The target is a RutC family protein from Dikarya.

Target sequence: MSKAGNTVYIAGMRGIYPSNDTLAPVGIDRIRQAYANMIQLAELAGTDRFSAVRLVVYTTDMYRYRPLCNQAQTEFWGNDPNRHPPRTIIEVQRLKDDDIVEVEGTFLAP

Starting minibinder sequence: SMEEYKKMLEEAIEEYKKQDAPVNIIEEDGDSETQKQEREVLKELMKKYSGFPKLRITFVPLNQ

A model of the two together, with the target as the first chain:
């Protein structure tokens, strides 16, 4: 996490449970946890998920995991796509420890 | 900043370019000033990496 002026950058969030530092199960639970971890850090920095101006999502399988990212984003931002942050999604061959998704965000802070 | 966005994308592209591995970027886009600036950064990167054919950048509407 870093801050530049009134912006907060949260980099490379994985679906790791903060309580015990273990990965959530592969699939929707892991993706949900990655988004939750990013949102929690944004709140600790004095902002919130509705102040997100850009998401960057890395995945190793666009076809399999992009729909699950869409599901998680609906859960956190609701059913109105105009309330969702803009998203750049990047499919790469491999992520750290063969993970499936990493989530980054840029947020405006008061 | 757009500089930090561009740098992050360049680092990702370079990491996989040296492995000769595909990178597929989908920009889900809209009308905000930030989104317009991000679109211009991606167009710049398309030019910079025109010699790397495994880079693919696609622009789609926000809810796709």
């Amino acid at each position: 996490m870093s801050k530049a002026g009134n912006t907060v950058y949260i980099a490379g969030m994985r679906g790791i449970y903060p309580s015990n530092d273990t990965l959530a199960p592969v699939g929707i639970d892991r993706i949900r946890q990655a988004y939750a971890n990013m949102i929690q850090l944004a709140e600790l920095a004095g902002t919130d998920r509705f102040s997100a101006v850009r998401l960057v999502v890395y995945t190793t399988d666009m076809y399999r995991y992009r729909p699950l990212c869409n599901q998680a984003q609906t859960e956190f931002w609701g059913n109105d796509p105009n309330r969702h942050p803009p998203r750049t999604i990047i499919e790469v061959q491999r992520l750290k420890d063969d993970d499936i998704v990493e989530v980054e965000g840029t947020f405006l802070a008061p | 900043s757009m500089e930090e966005y561009k740098k992050m994308l360049e680092e990702a592209i370079e990491e996989y370019k040296k492995q000769d591995a595909p990178v597929n970027i989908i920009e889900e886009d809209g009308d905000s000033e930030t989104q317009k600036q991000e679109r211009e950064v991606l167009k710049e990167l398309m030019k910079k990496y025109s010699g790397f054919p495994k880079l693919r950048i696609t622009f789609v509407p926000l809810n796709q």

All structures and binding outcomes here are computed predictions, with no experimental measurement behind them.

## Variant 1: Met8Val

Applied to the starting design, Met8Val is predicted to be binding-neutral. In the binder's first helix, valine rests against target Val56 as methionine does, suggesting that a smaller hydrophobic group can serve this contact. The starting design remains the parent sequence, the best design so far and the basis for the next substitution.

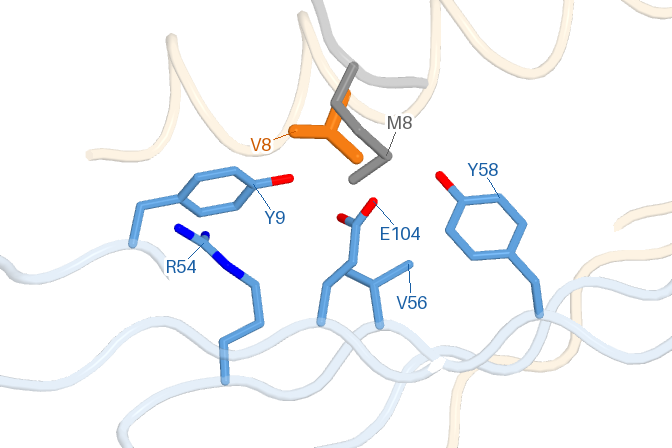
Met8Val near target Tyr9, Val56 and Glu104, with the old side chain gray, the new one orange and target residues blue. Only one of the repeated predictions is pictured each time, with dashes for its possible hydrogen bonds; the discussion ignores those that don't recur across predictions.

## Variant 2: Gln35Leu

With Gln35Leu, the binder is expected to bind the target much as before. Either side chain, in the second helix, lies against target Pro86, so the glutamine amide seems dispensable. The substitution is not kept.

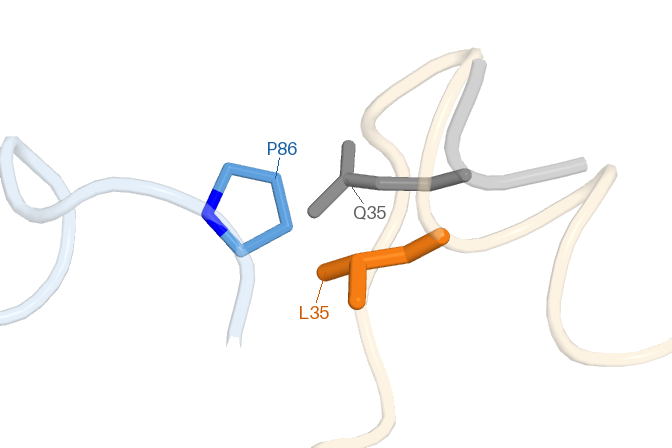
Gln35Leu beside target Pro86.

## Variant 3: Met8Arg

Met8Arg, applied to this binder, yields a tighter predicted binder of the target. Where methionine touches target Val56, arginine forms a salt bridge with target Glu104 and both packs against and hydrogen-bonds to target Tyr9. A long, positively charged side chain apparently exploits polar partners that methionine cannot. This variant becomes the parent sequence.

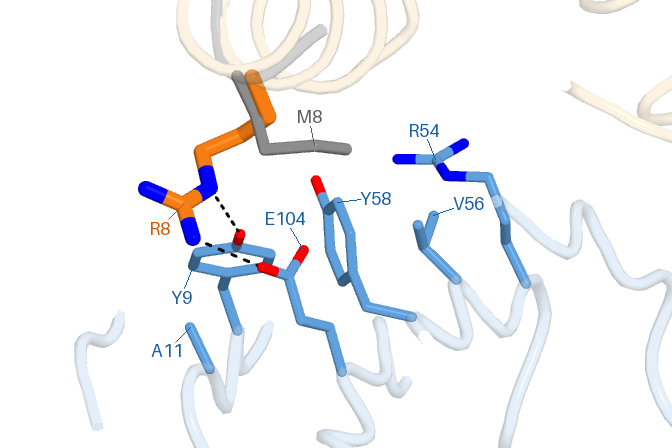
Met8Arg among target Tyr9, Val56 and Glu104.

## Variant 4: Ile25Trp

Ile25Trp makes modelled binding weaker. Isoleucine, on the binder's first strand, sits against target Ile90, while tryptophan spreads onto target Thr88 too. Binder Tyr5 loses its hold on target Val56 and Thr88, so the bulky ring may be displacing a useful neighbor. Ile25 stays.

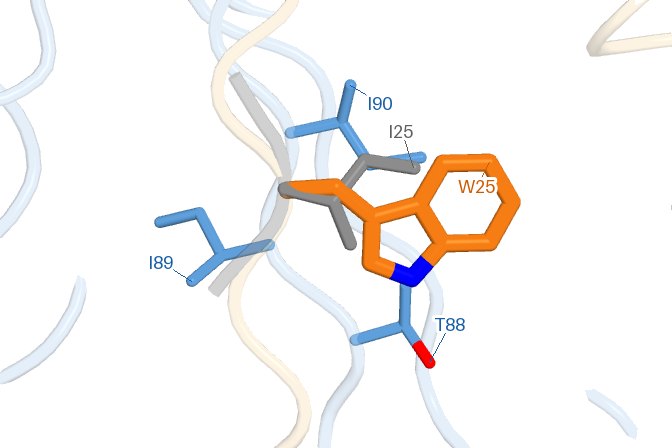
Ile25Trp alongside target Thr88, Ile89 and Ile90.

## Variant 5: Tyr16Ile

In the Tyr16Ile variant, the predicted bond with the target is far weaker than in the parent sequence. This first-helix tyrosine leans on target Val92 and hydrogen-bonds to the backbone of target Arg94. Isoleucine lacks both its reach and its hydroxyl, a plausible cause, although the variant gives no reliable bound structure to inspect. Tyr16 is retained.

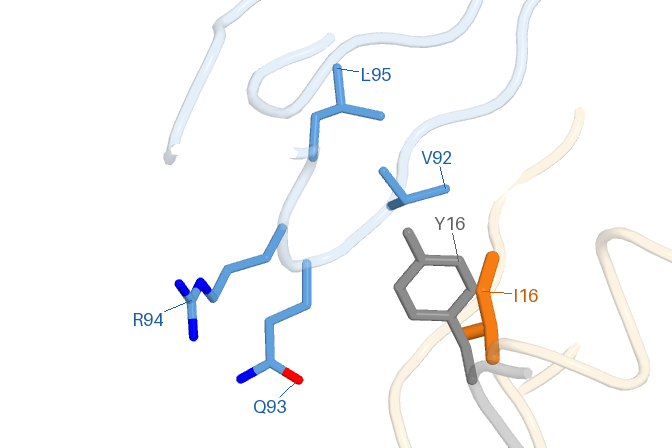
Tyr16Ile with target Val92, Gln93, Arg94 and Leu95.

## Variant 6: Asn24Ile

Applied to the parent sequence, Asn24Ile is computed to be binding-neutral. This first-strand position trades a side-chain hydrogen bond to target Glu91 for packing against it. The backbone hydrogen bond between them survives and may be what matters more. The parent sequence is unchanged.

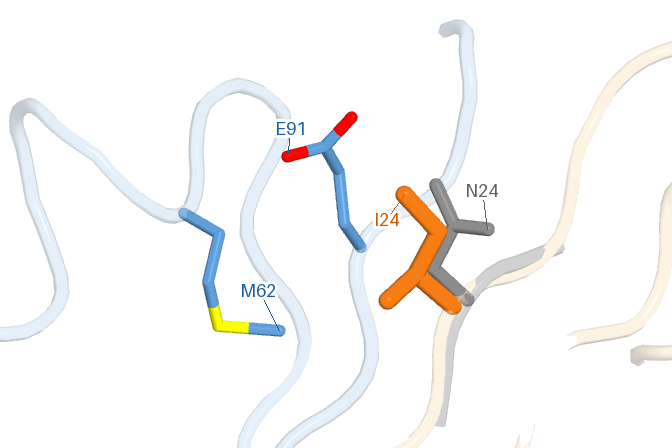
Asn24Ile near target Met62 and Glu91.

## Variant 7: Glu28Asp

With Glu28Asp, the binder is predicted to bind the target far more avidly. Either acid at this first-strand position forms salt bridges with target Arg66 and Arg87, lies against Arg87 and pairs with its backbone, so the contacts alone do not explain the gain. Aspartate is one methylene shorter and may hold the charge in place with less flexibility to lose on binding. It joins Arg8 in the parent sequence.

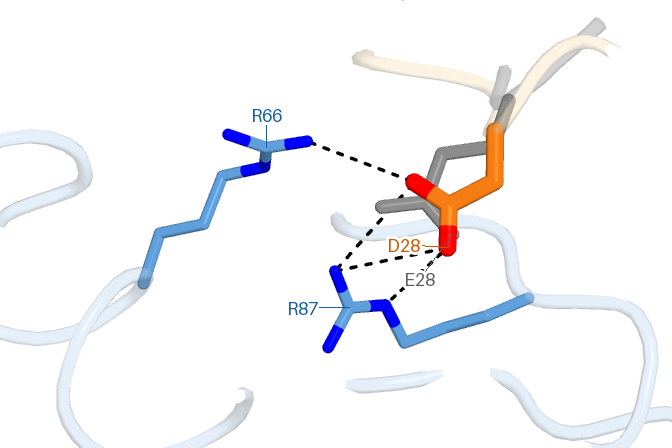
Glu28Asp with target Arg66 and Arg87.

## Variant 8: Gly30Val

Gly30Val yields a much looser binder in the prediction. The loop glycine has no stable contact with the target, whereas valine meets target Pro86. Glycine allows backbone angles that strain a branched residue, so the added contact may come at the expense of the loop's shape. Gly30 stays.

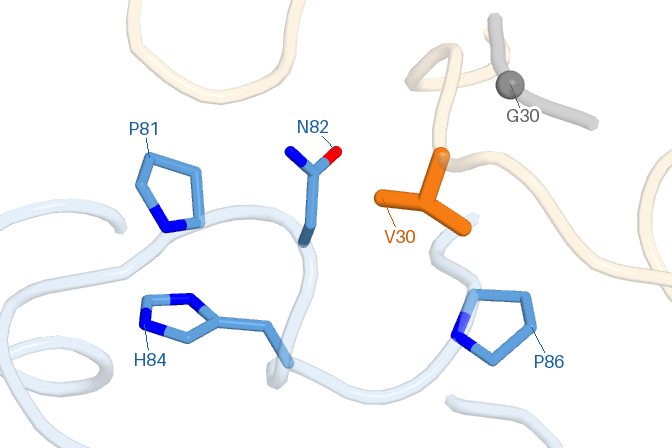
Gly30Val near target Pro81, Asn82, His84 and Pro86.

## Variant 9: Met2Gln

Met2Gln makes predicted binding stronger. Methionine, early in the first helix, only grazes target Arg54, and glutamine has no lasting target contact, so the effect seems indirect. Elsewhere, binder Thr34 gains a hydrogen bond to the backbone of target Val53 and packing against target Arg54, while binder Glu38 forms a salt bridge with that arginine. Binder Arg8 loses its hydrogen bond to target Tyr9. Gln2 is carried forward.

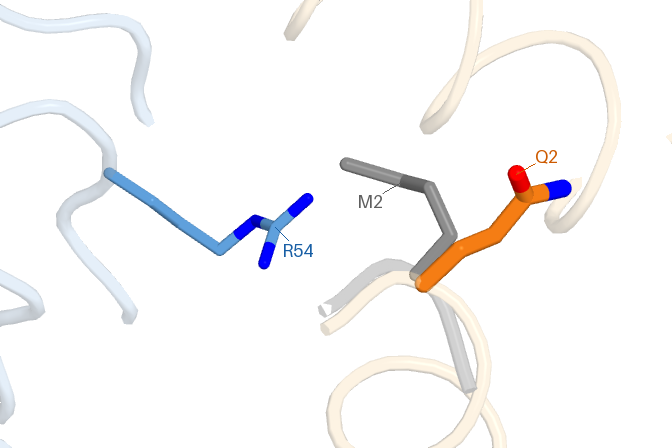
Met2Gln beside target Arg54.

## Variant 10: Ala21Leu

In the Ala21Leu variant, the computed bond with the target is weaker than in the parent sequence. Both residues touch target Gln93 from a binder loop, and the contacts offer no clear reason for the loss. The site may simply suit a small side chain, and alanine is kept.

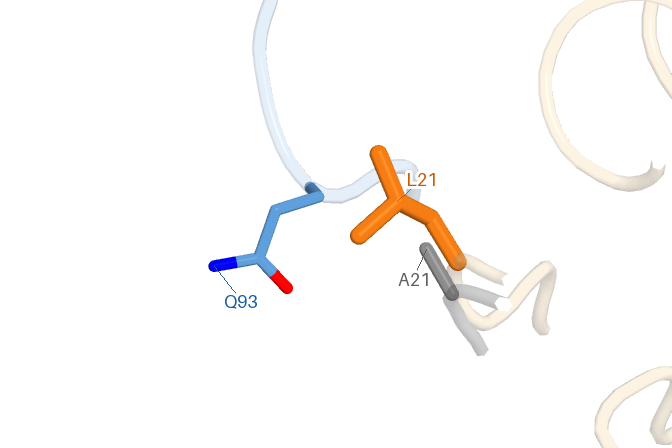
Ala21Leu beside target Gln93.

## Variant 11: Arg8Leu

Applied to the parent sequence, Arg8Leu is predicted to disfavor binding. Leucine gives up the salt bridge to target Glu104 and settles on target Val56, as methionine and valine do at this position. Together these variants suggest that charge pairing is worth more here than hydrophobic contact. Arg8 stays.

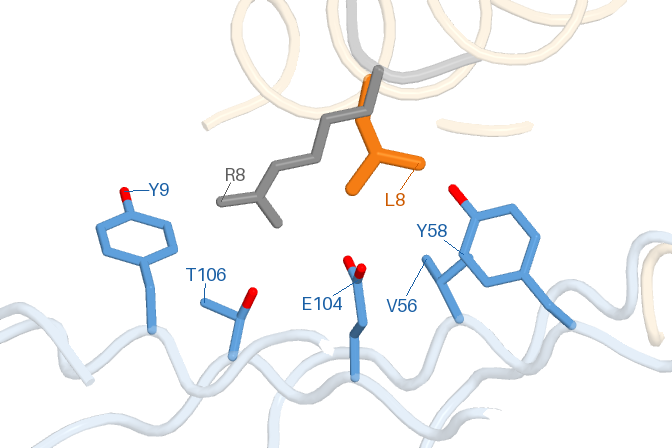
Arg8Leu among target Tyr9, Val56, Tyr58, Glu104 and Thr106.

## Variant 12: Thr34Leu

With Thr34Leu, the binder is expected to bind the target less avidly. Threonine, in the second helix, hydrogen-bonds to the backbone of target Val53 and touches target Arg54 and Pro86. Leucine contacts Val53 and Pro86 but leaves Arg54 and has no hydroxyl for the hydrogen bond, which probably accounts for the decline. Thr34 is retained.

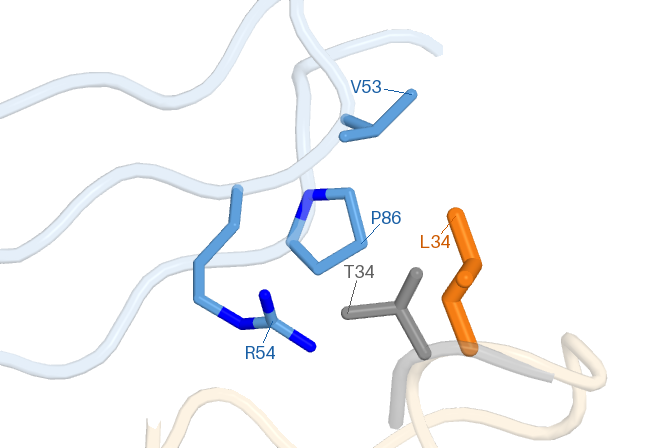
Thr34Leu with target Val53, Arg54 and Pro86.

## Variant 13: Asp28Glu

Asp28Glu, applied to this binder, yields a looser predicted binder. The reversion preserves the salt bridges to target Arg66 and Arg87 and the backbone pairing. With the charge identical, side-chain length again appears to decide the matter, and aspartate stays.

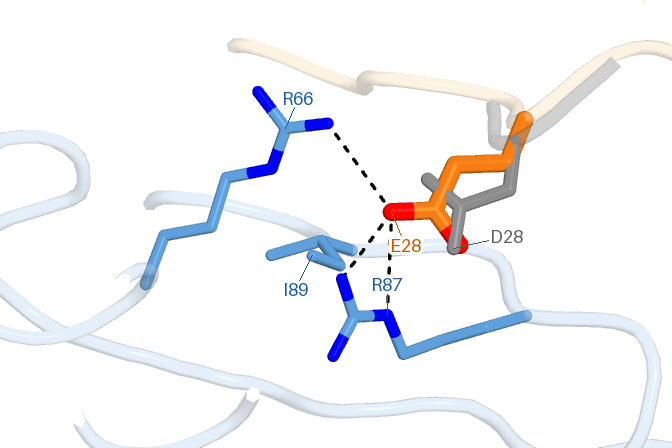
Asp28Glu near target Arg66, Arg87 and Ile89.

## Variant 14: Glu27Lys

Glu27Lys makes essentially no difference to modelled binding. On the first strand, glutamate hydrogen-bonds to target Thr88, while lysine bonds to the backbone of target Arg87, so charge seems unimportant here. Binder Thr34 also loses its contacts with target Val53 and Arg54, a caution against treating those as essential. The substitution is not adopted.

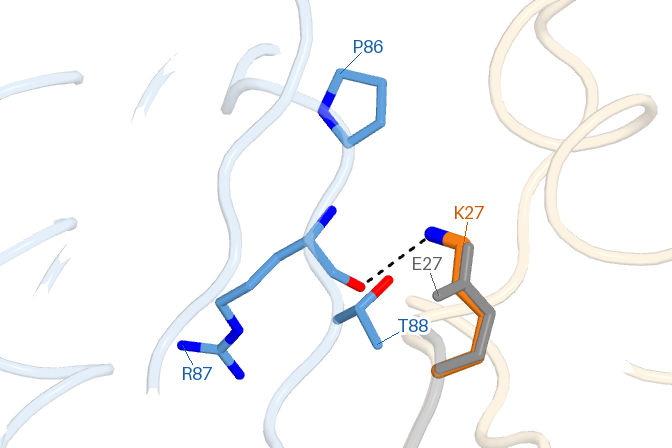
Glu27Lys alongside target Pro86, Arg87 and Thr88.

## Variant 15: Asp28Tyr

In the Asp28Tyr variant, predicted binding is far weaker than in the parent sequence. The binder cannot be placed on the target with confidence. A large, neutral ring is presumably a poor replacement for a compact acid facing target Arg66 and Arg87, and the variant is set aside.

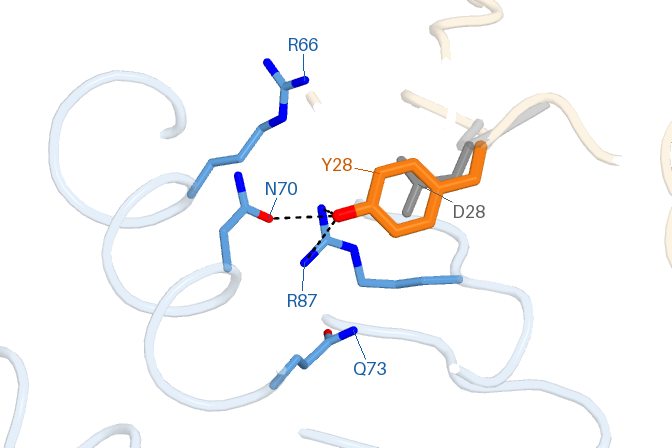
Asp28Tyr with target Arg66, Asn70, Gln73 and Arg87.

## Variant 16: Tyr5Ser

Applied to the parent sequence, Tyr5Ser strongly disfavors computed binding. From the first helix, tyrosine covers target Arg54, Val56 and Thr88 and hydrogen-bonds to Thr88. Serine offers only a hydrogen bond to Arg54, suggesting that a hydroxyl is not enough without the ring's reach and surface. Tyr5 stays.

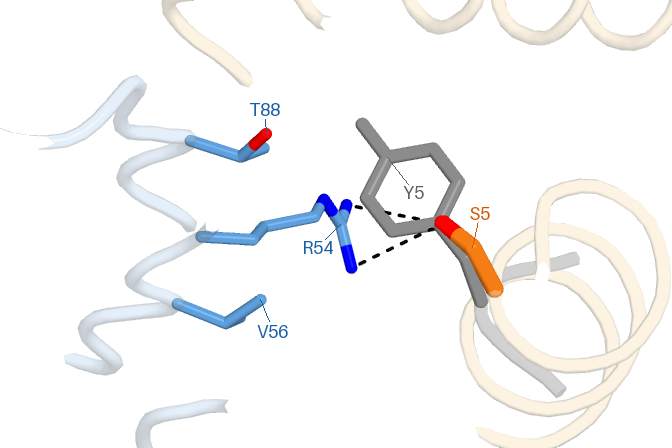
Tyr5Ser near target Arg54, Val56 and Thr88.

## Variant 17: Leu62Asp

With Leu62Asp, the binder is predicted to bind about as well as before. Leucine, in the C-terminal loop, rests on target Asn82, while aspartate just brushes target Pro81. Tolerance of such different chemistry suggests that this position contributes little. The parent sequence stands.

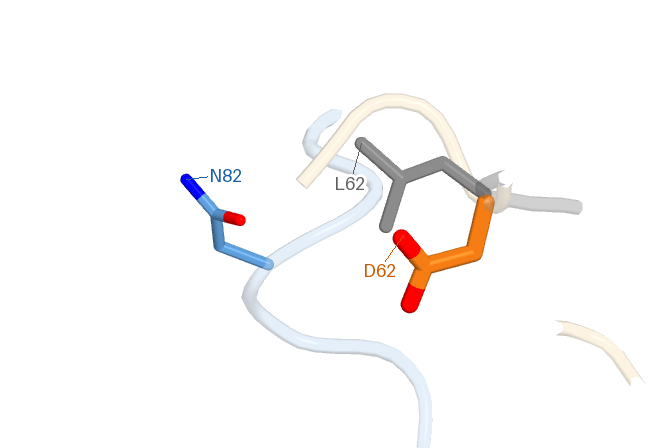
Leu62Asp beside target Asn82.

## Variant 18: Asp28Leu

Asp28Leu yields a far looser binder in the model. Leucine still lies against target Arg87, but the backbone hydrogen bond and the salt bridges to target Arg66 and Arg87 are gone. Because leucine roughly resembles aspartate in shape, this points to the negative charge as a key ingredient. Asp28 is kept.

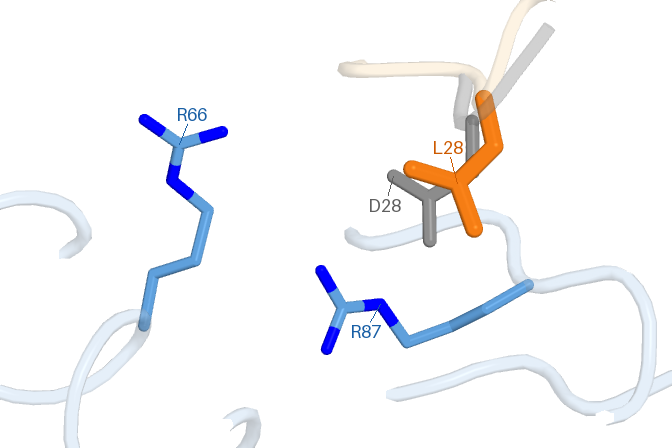
Asp28Leu with target Arg66 and Arg87.

## Variant 19: Ile25Met

Ile25Met makes predicted binding much weaker. The binder shifts on the target, and methionine leaves target Ile90 to touch target Met62 and pair with the backbone of target Glu91. Binder Tyr5 loses its packing on target Val56 and Thr88, and binder Leu9 parts from Ile90. As with tryptophan, the disturbance reaches the first helix, suggesting that compact, branched isoleucine helps seat strand and helix together. The substitution is dropped.

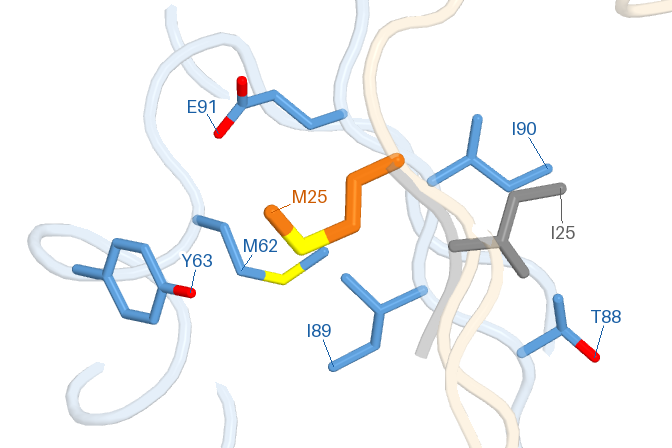
Ile25Met near target Met62, Thr88, Ile90 and Glu91.

## The resulting design

The best design overall is Met2Gln/Met8Arg/Glu28Asp. Its interface is modelled with confidence, and it is predicted to bind far better than the starting design.

Final sequence: SQEEYKKRLEEAIEEYKKQDAPVNIIEDDGDSETQKQEREVLKELMKKYSGFPKLRITFVPLNQ

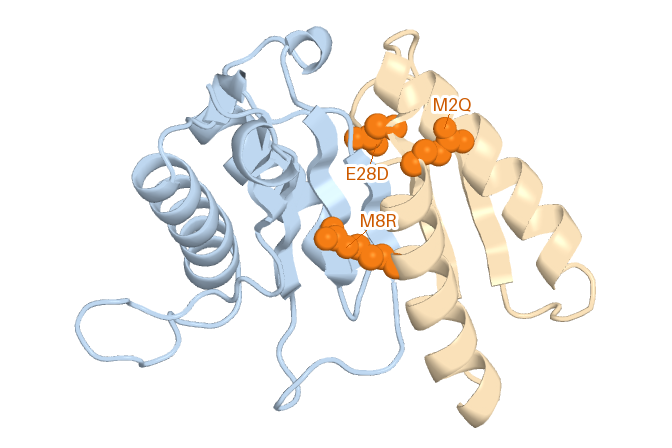
The final complex, with the target pale blue, the binder pale orange and the Met2Gln/Met8Arg/Glu28Asp side chains as orange spheres.

## What the target wants

The predictions favor a binder strand that pairs with the backbone of target Arg87, Ile89 and Glu91. On that strand, position 28 does best with a short acid facing target Arg66 and Arg87: aspartate beats glutamate, and leucine and tyrosine fare far worse. Binder position 25 favors isoleucine against target Ile90 over tryptophan or methionine.

In the binder's first helix, the predictions favor tyrosines at positions 5 and 16, each combining packing with a hydrogen bond, and arginine at position 8 to pair with target Glu104. Glutamine is preferred to methionine at position 2, apparently indirectly. Binder positions 24, 27, 35 and 62 each tolerate the one replacement tried.

The changes to avoid are shrinking those tyrosines, removing the charge at binder position 8 or 28, and adding hydrophobic bulk at binder Ala21, Gly30 or Thr34, all of which weaken predicted binding.